# Substitutions in a helical minibinder against a glycoside hydrolase family 43 domain protein

Target, a glycoside hydrolase family 43 C-terminal domain-containing protein from Brumimicrobium: MKNNIKLLFSVLSLVFIFTACNKYEEGPKFSLLTKKARVSGTWKLEKTIDADGTVEYHNDTERMTIEKDGTVKLTEDGFSINGRWEFISDKEAISFIISVFGESVVENFTILRLKNKELWLKDSDGTQSHFAAV

Starting binder, 72 residues: SIEEVIREIGRDLVAEYKNIRERLAAEARNAARSGARNRAESAANRRYLRRQLRESLRAIFRLQRRHEELQR

In silico complex, binder last:
Amino acid sequence: MKNNIKLLFSVLSLVFIFTACNKYEEGPKFSLLTKKARVSGTWKLEKTIDADGTVEYHNDTERMTIEKDGTVKLTEDGFSINGRWEFISDKEAISFIISVFGESVVENFTILRLKNKELWLKDSDGTQSHFAAV
Amino acid sequence: SIEEVIREIGRDLVAEYKNIRERLAAEARNAARSGARNRAESAANRRYLRRQLRESLRAIFRLQRRHEELQR
Repeated sequence: MKNNIKLLFSVLSLVFIFTACNKYEEGPKFSLLTKKARVSGTWKLEKTIDADGTVEYHNDTERMTIEKDGTVKLTEDGFSINGRWEFISDKEAISFIISVFGESVVENFTILRLKNKELWLKDSDGTQSHFAAV
Repeated sequence: SIEEVIREIGRDLVAEYKNIRERLAAEARNAARSGARNRAESAANRRYLRRQLRESLRAIFRLQRRHEELQR
């Protein structure tokens, strides 16, 4: 008797969650794209927020193009450096591997938000970078 | 050769970038273990280091541009 009531509440909770998510969320509620496909594209840096809340606004001077083949291009003022990227931490984070002058630079970011038009990354010092889709 | 000089400068710039990144991480760890006054001072230090980090990265981009132009 009590188990039937708990099962009924569980089913109702799933229905409400599903219905609310379908109606009120920005972008695809039910993305049929892989996470790799969703992160792929060209992103422009709009702002950074450091750990103390200081905001710096950026005016389309910095872009990154993430490709499904594991390549990434970082562009600043029309000049580009190529690198690679991969998910880490069970796809909760992204690693960029940039090779210049025979040296390797690795930058790891926690993915705070990944929507159709928004990509928010947090580095190890707590700075957030908020990107918008181009 | 000019190529060897550019590569040496480039390696030094990348080493500087990595050093600034390490100092920034160390400063963040100190703030986590400190009282409120020390956390505010650490935040100011981290803003300065982040500014230096961005300038270091821009120097790397400019040198890469110069290197690519010389290879035409």

The site spans strands and loops of the target. Binder helix 1 lies along target Glu103 to Glu107 and reaches Asp123 and Asp125. Helix 2 pairs arginines with target carboxylates and meets target Leu74, Phe79, Ile81 and Phe101.

All structures and binding effects here are model predictions, which experiments might not bear out. Each step alters the parent, the best design so far. Substituted residues always belong to the binder.

## Step 1: Tyr17 to Arg

Tyr17, in helix 1, packs against target Val105 and Glu107 and hydrogen-bonds to the latter. With arginine here, the design ranks lower. Arg17 forms a salt bridge with Glu107, but the binder shifts, losing the bonds from its Lys18 to the target Ser104 backbone and from its Arg50 to target Asp125. Charge pairing apparently cannot replace the ring's packing.

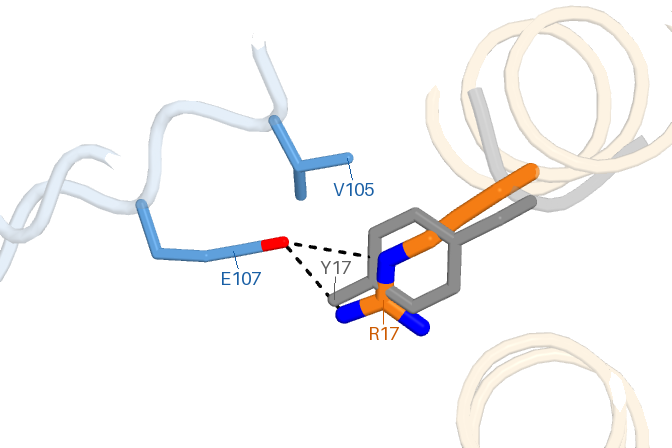
Tyr17 to Arg beside target Val105 and Glu107, with the old side chain gray, the new one orange and target residues blue. Only one of the repeated predictions is pictured each time, with dashes for its possible hydrogen bonds; the description keeps to bonds found in a majority of the models.

## Step 2: Arg58 to Asn and Phe61 to His

In helix 2, Arg58 pairs with target Glu76, while Phe61 rests on target Leu74 to Glu76, Phe79 and Ile81. The variant is expected to be a weaker binder. In a shifted pose, Asn58 touches Phe79, and His61 meets Ile81 and bonds to the target Ser80 backbone. Reduced hydrophobic coverage is a plausible cause, though the two substitutions cannot be separated.

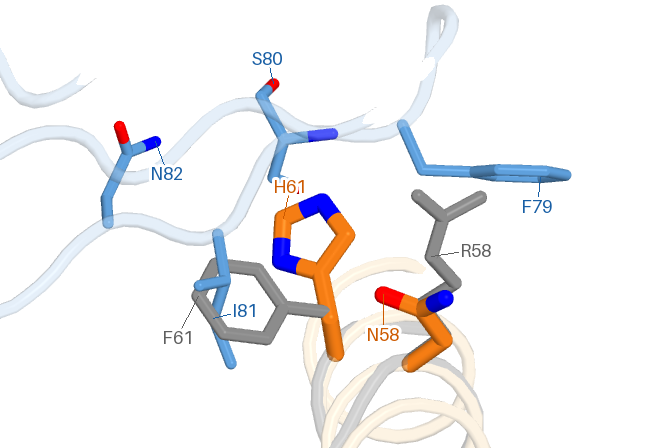
Arg58 to Asn and Phe61 to His near target Phe79, Ser80 and Ile81, with the old binder overlaid on the new pose.

## Step 3: Arg58 to Lys

Arg58 again gives up its place against target Glu76. The ranking holds about level, so the parent stays. Lys58 forms salt bridges with target Glu76 and Asp77, suggesting that either long, positive side chain suits this acidic spot.

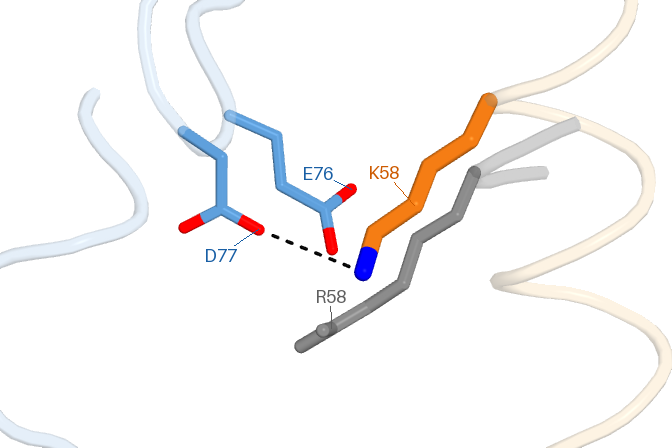
Arg58 to Lys beside target Glu76 and Asp77.

## Step 4: Arg58 to Tyr and Phe61 to Trp

Aromatic residues replace the partner of target Glu76 and the ring covering target Leu74, Phe79 and Ile81. Predicted binding is essentially unchanged. The binder shifts, with both new rings on Phe79 and Trp61 also touching Ile81 and bonding to the target Ser80 backbone. These larger surfaces may offset the lost contacts better than those of step 2.

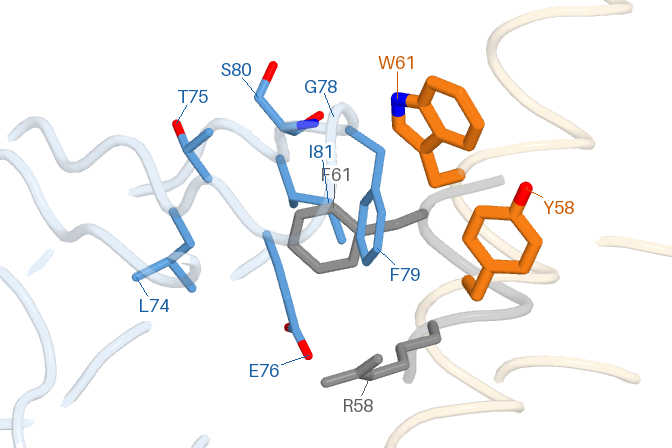
Arg58 to Tyr and Phe61 to Trp near target Glu76, Phe79, Ser80 and Ile81.

## Step 5: Leu24 to Lys and Ile60 to Tyr

Leu24, in helix 1, lies against target Asp125, and Ile60, in helix 2, grazes target Ile81, Val100 and Phe101. This pair ranks far lower. The binder has no reliable placement, so its contacts cannot be read. Tyrosine may be too bulky here, but Lys24 could equally be responsible.

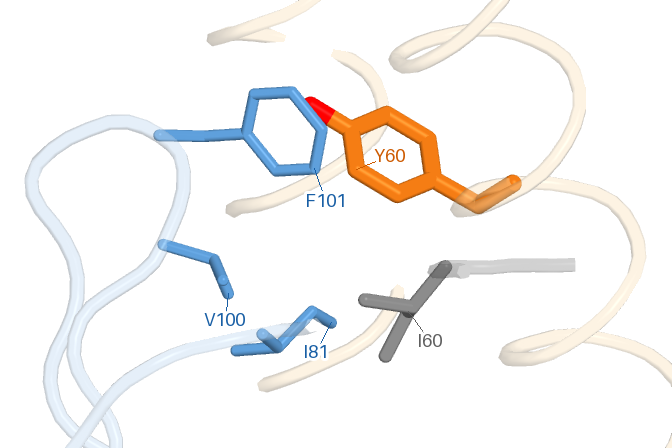
Ile60 to Tyr near target Ile81, Val100 and Phe101, with the variant overlaid on the parent's pose.

## Step 6: Ala25 to Asn

Ala25, in helix 1, makes no lasting contact with the target. Asparagine gives what is expected to be a stronger binder, which becomes the parent. Asn25 nestles against target Ser124 and hydrogen-bonds to it, while binder Arg21 and Ala28 gain contacts with target Asp125. The small amide seems to anchor the helix to this polar loop.

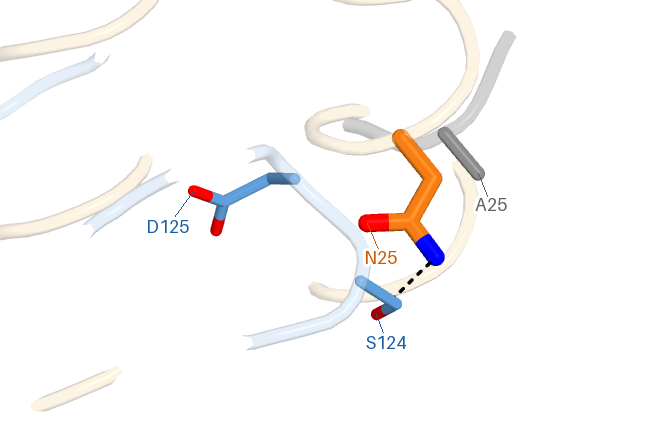
Ala25 to Asn beside target Ser124 and Asp125.

## Step 7: Leu57 to Phe

Leu57, in helix 2, has no consistent target partner. The phenylalanine variant ranks higher and is carried forward. Its ring packs against target Leu74, probably reaching hydrophobic surface that the shorter leucine misses.

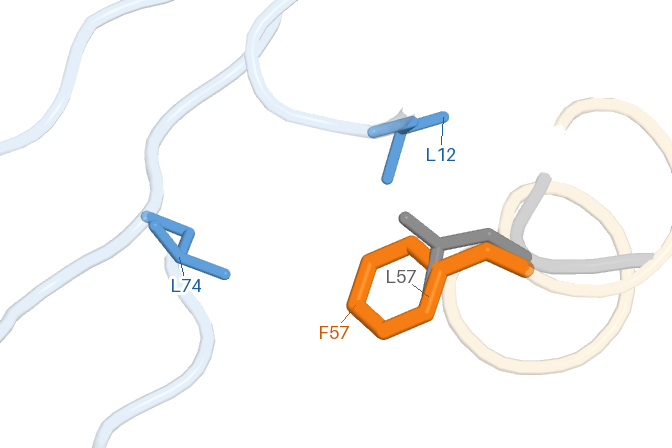
Leu57 to Phe near target Leu12 and Leu74, with the old binder overlaid on the new pose.

## Step 8: Lys18 to Arg

Lys18 hydrogen-bonds to the backbone of target Ser104. Arginine leaves the ranking much the same and is not adopted. It keeps that bond and adds a salt bridge with target Glu103, so the two cations appear interchangeable.

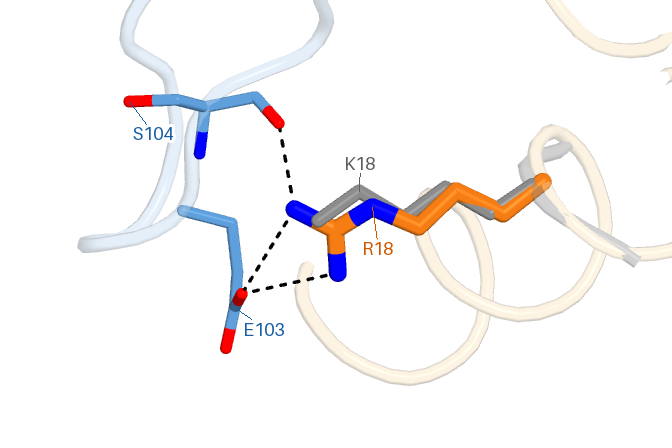
Lys18 to Arg beside target Glu103 and Ser104.

## Step 9: Gln64 to Lys

Gln64, in helix 2, lies across target Ile81 and Phe101. No clear change in binding is expected from lysine. Lys64 retains both contacts and reaches target Phe79, which suggests that the side chain's carbon stem matters more than its tip.

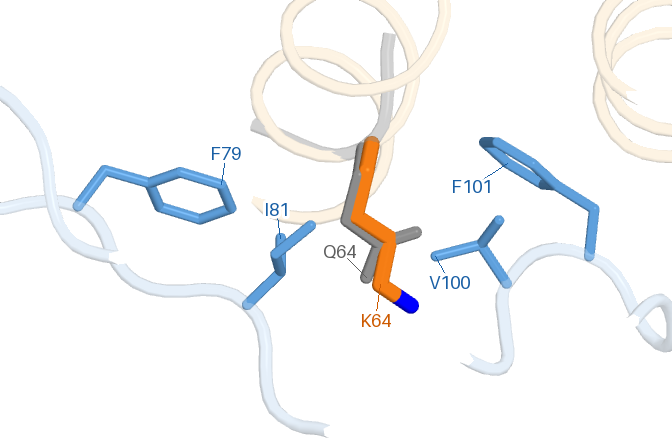
Gln64 to Lys among target Phe79, Ile81, Val100 and Phe101.

## Step 10: Val14 to Thr and Arg51 to Trp

Val14, in helix 1, sits on target Glu103 and Val105, whereas Arg51, in helix 2, has no regular partner. Together the substitutions rank lower. Thr14 keeps only Glu103, Trp51 finds no partner, and binder Phe61 loses target Glu76. A hydroxyl may suit the Val105 surface poorly, although an effect of Trp51 is not excluded.

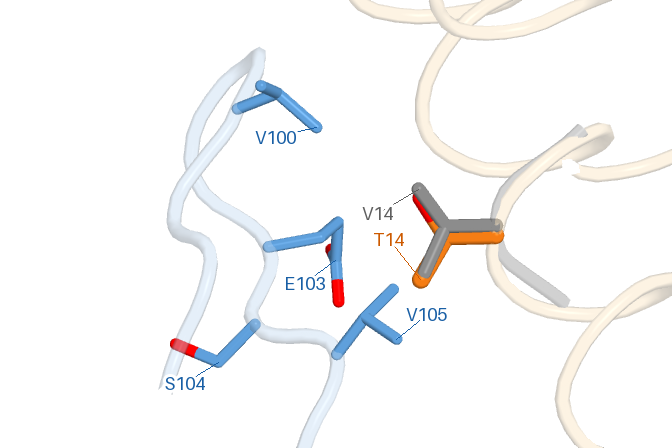
Val14 to Thr near target Glu103 and Val105.

## Step 11: Val14 to Asn and Phe57 to Met

Val14 touches target Glu103 and Val105, and Phe57 covers target Leu74. A much weaker binder is expected from this combination. Asn14 bonds to the target Val100 backbone but leaves Val105, and Met57 fails to hold Leu74. Losing hydrophobic packing on both helices likely outweighs the new bond.

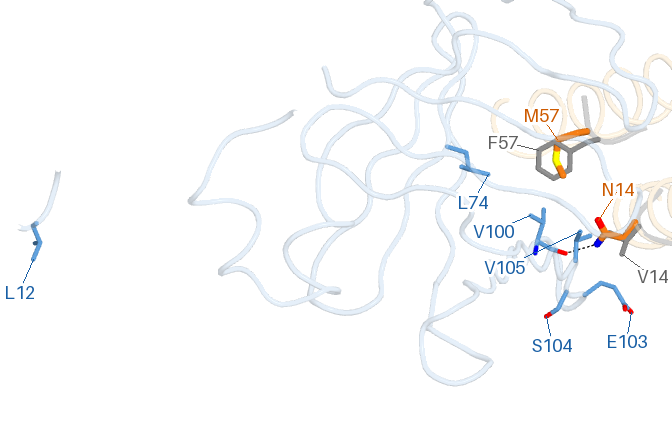
Val14 to Asn and Phe57 to Met near target Leu74, Val100, Glu103 and Val105.

## Step 12: Arg11 to Ser

Arg11, in helix 1, leans on target Glu103. The serine variant ranks alongside the parent. Ser11 still touches Glu103 and hydrogen-bonds to it, so a positive charge seems unnecessary here.

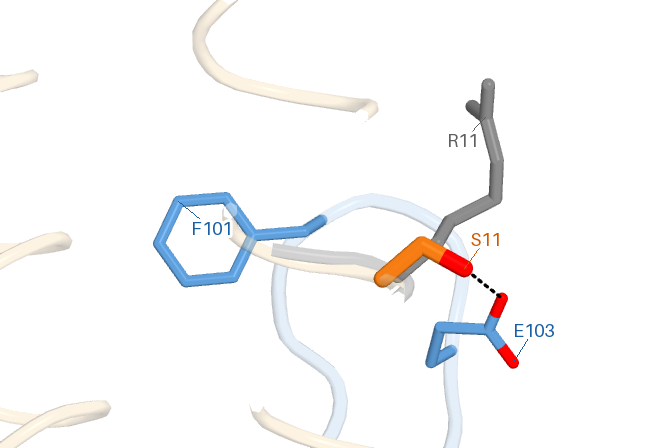
Arg11 to Ser near target Phe101 and Glu103.

## Step 13: Phe61 to Leu

In this parent, Phe61 contacts target Leu74, Glu76, Phe79 and Ile81. Leucine makes little difference to predicted binding. It keeps Phe79 and Ile81, while binder Arg62 gains Phe79 and binder Gln64 loses target Phe101. A smaller hydrophobic group may suffice, perhaps because Phe57 is now present to cover Leu74.

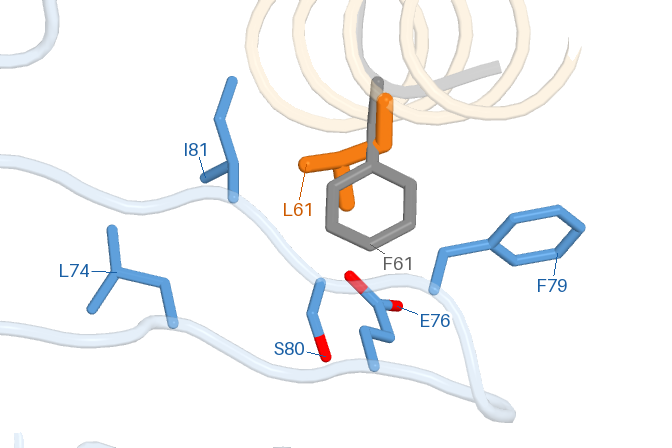
Phe61 to Leu near target Leu74, Glu76, Phe79 and Ile81.

## Step 14: Val14 to Ile and Arg54 to Asp

Val14 rests on target Glu103 and Val105, while Arg54, in helix 2, has no stable contact in this parent. The result ranks about level. Ile14 keeps both contacts and extends to target Val100 and Phe101, Asp54 stays unpaired, and binder Arg58 loses its bridge to target Glu76. Position 14 appears to tolerate a larger hydrophobic group, though opposing effects could be cancelling.

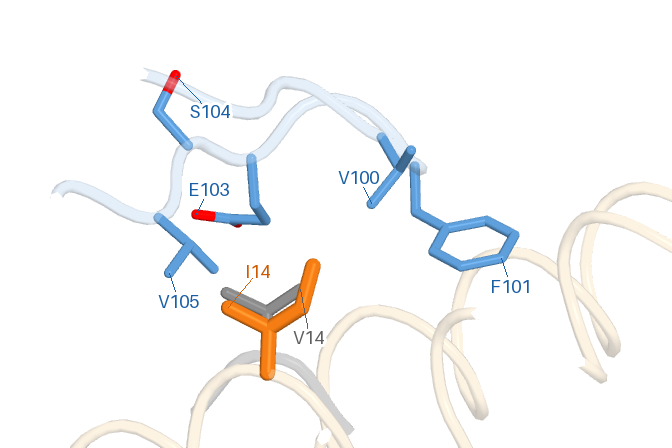
Val14 to Ile among target Val100, Phe101, Glu103 and Val105.

## Step 15: Asn25 to His

Asn25 both packs against and hydrogen-bonds to target Ser124. With histidine, the design ranks far lower. The hydrogen bond survives, but the packing goes, and binder Val14 loses target Val105. The ring may fit the loop poorly, yet these contacts hardly explain so large a drop.

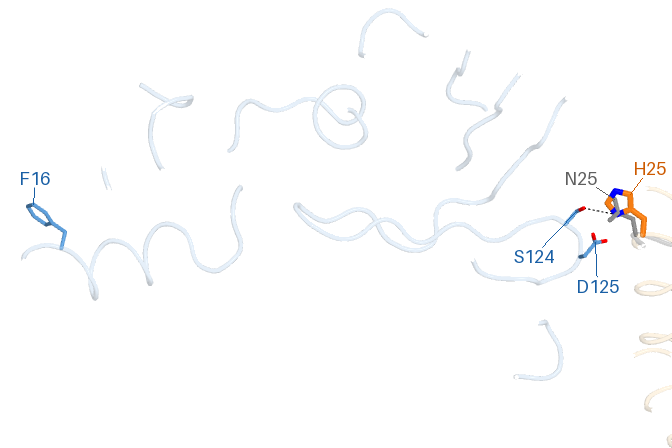
Asn25 to His near target Ser124 and Asp125.

## Step 16: Gly10 to Ser and Arg11 to Tyr

In helix 1, Gly10 only brushes target Phe101, and Arg11 lies against target Glu103. The variant is expected to be a weaker binder. Ser10 meets Phe101 and Tyr11 keeps Glu103, but the pose moves and binder Lys18 loses its bond to the target Ser104 backbone. Added bulk at either position may displace the helix.

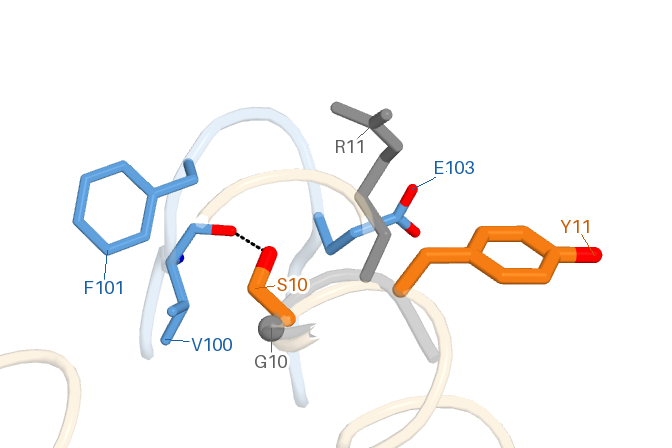
Gly10 to Ser and Arg11 to Tyr near target Val100, Phe101 and Glu103.

## Step 17: Asn45 to Thr and Glu68 to Val

Neither helix 2 residue makes persistent contact with the target. The double substitution ranks higher and becomes the parent. Val68 packs against target Phe79, while Thr45 remains unengaged. Binder Arg65 gains a bond to the target Asp77 backbone, and binder Arg58 releases target Glu76. Trading a carboxylate for a hydrophobic group beside Phe79 is a plausible explanation, but neither substitution is tested alone.

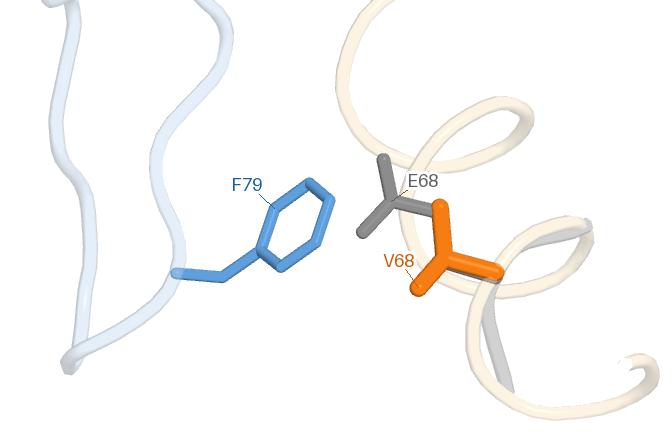
Glu68 to Val beside target Phe79.

## Step 18: Arg7 to Gln

Arg7, early in helix 1, skims target Phe101. Glutamine leaves the ranking about where it is, and the parent is retained. Gln7 sits more fully against Phe101, but this peripheral contact seems to add little.

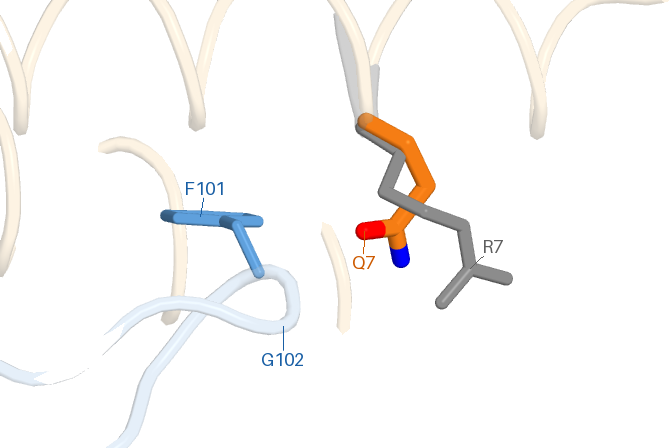
Arg7 to Gln near target Phe101 and Gly102.

## The resulting design

The best design, from step 17, carries Ala25 to Asn, Asn45 to Thr, Leu57 to Phe and Glu68 to Val. It ranks far higher than the start, and its interface is predicted with confidence.

Final binder: SIEEVIREIGRDLVAEYKNIRERLNAEARNAARSGARNRAESAATRRYLRRQLRESFRAIFRLQRRHVELQR

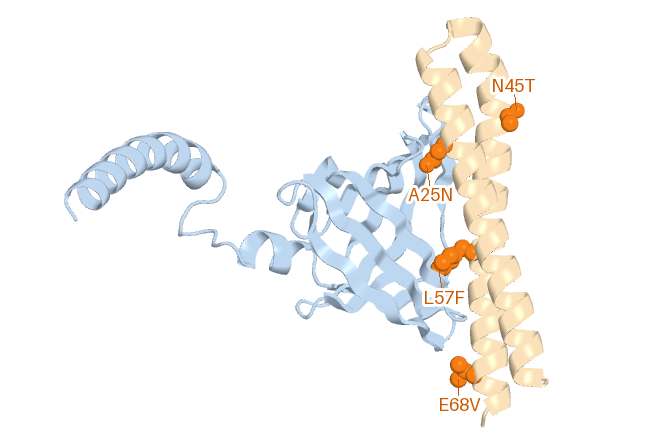
The whole final complex, with the target pale blue, the binder pale orange and side chains that differ from the start as orange spheres.

## What the target wants from a binder

On helix 2, the predictions favor hydrophobic coverage of target Leu74, Phe79 and Ile81: phenylalanine at binder position 57, phenylalanine or leucine at 61, and probably valine at 68. Position 64 accepts glutamine or lysine.

On helix 1, they favor valine or isoleucine at 14 and tyrosine at 17 over target Val105, a cation at 18 bonding to the target Ser104 backbone, and asparagine at 25 against target Ser124. Binder arginines 21, 46, 47, 50, 54 and 58 complement the target's carboxylates, although the pairing of 58 with Glu76 appears dispensable.

The predictions disfavor arginine at 17 and histidine at 25. Polar residues at 14, methionine at 57, added bulk at 10 and 11, Asn58 with His61, and Lys24 with Tyr60 also warrant caution, but that evidence comes only from paired substitutions.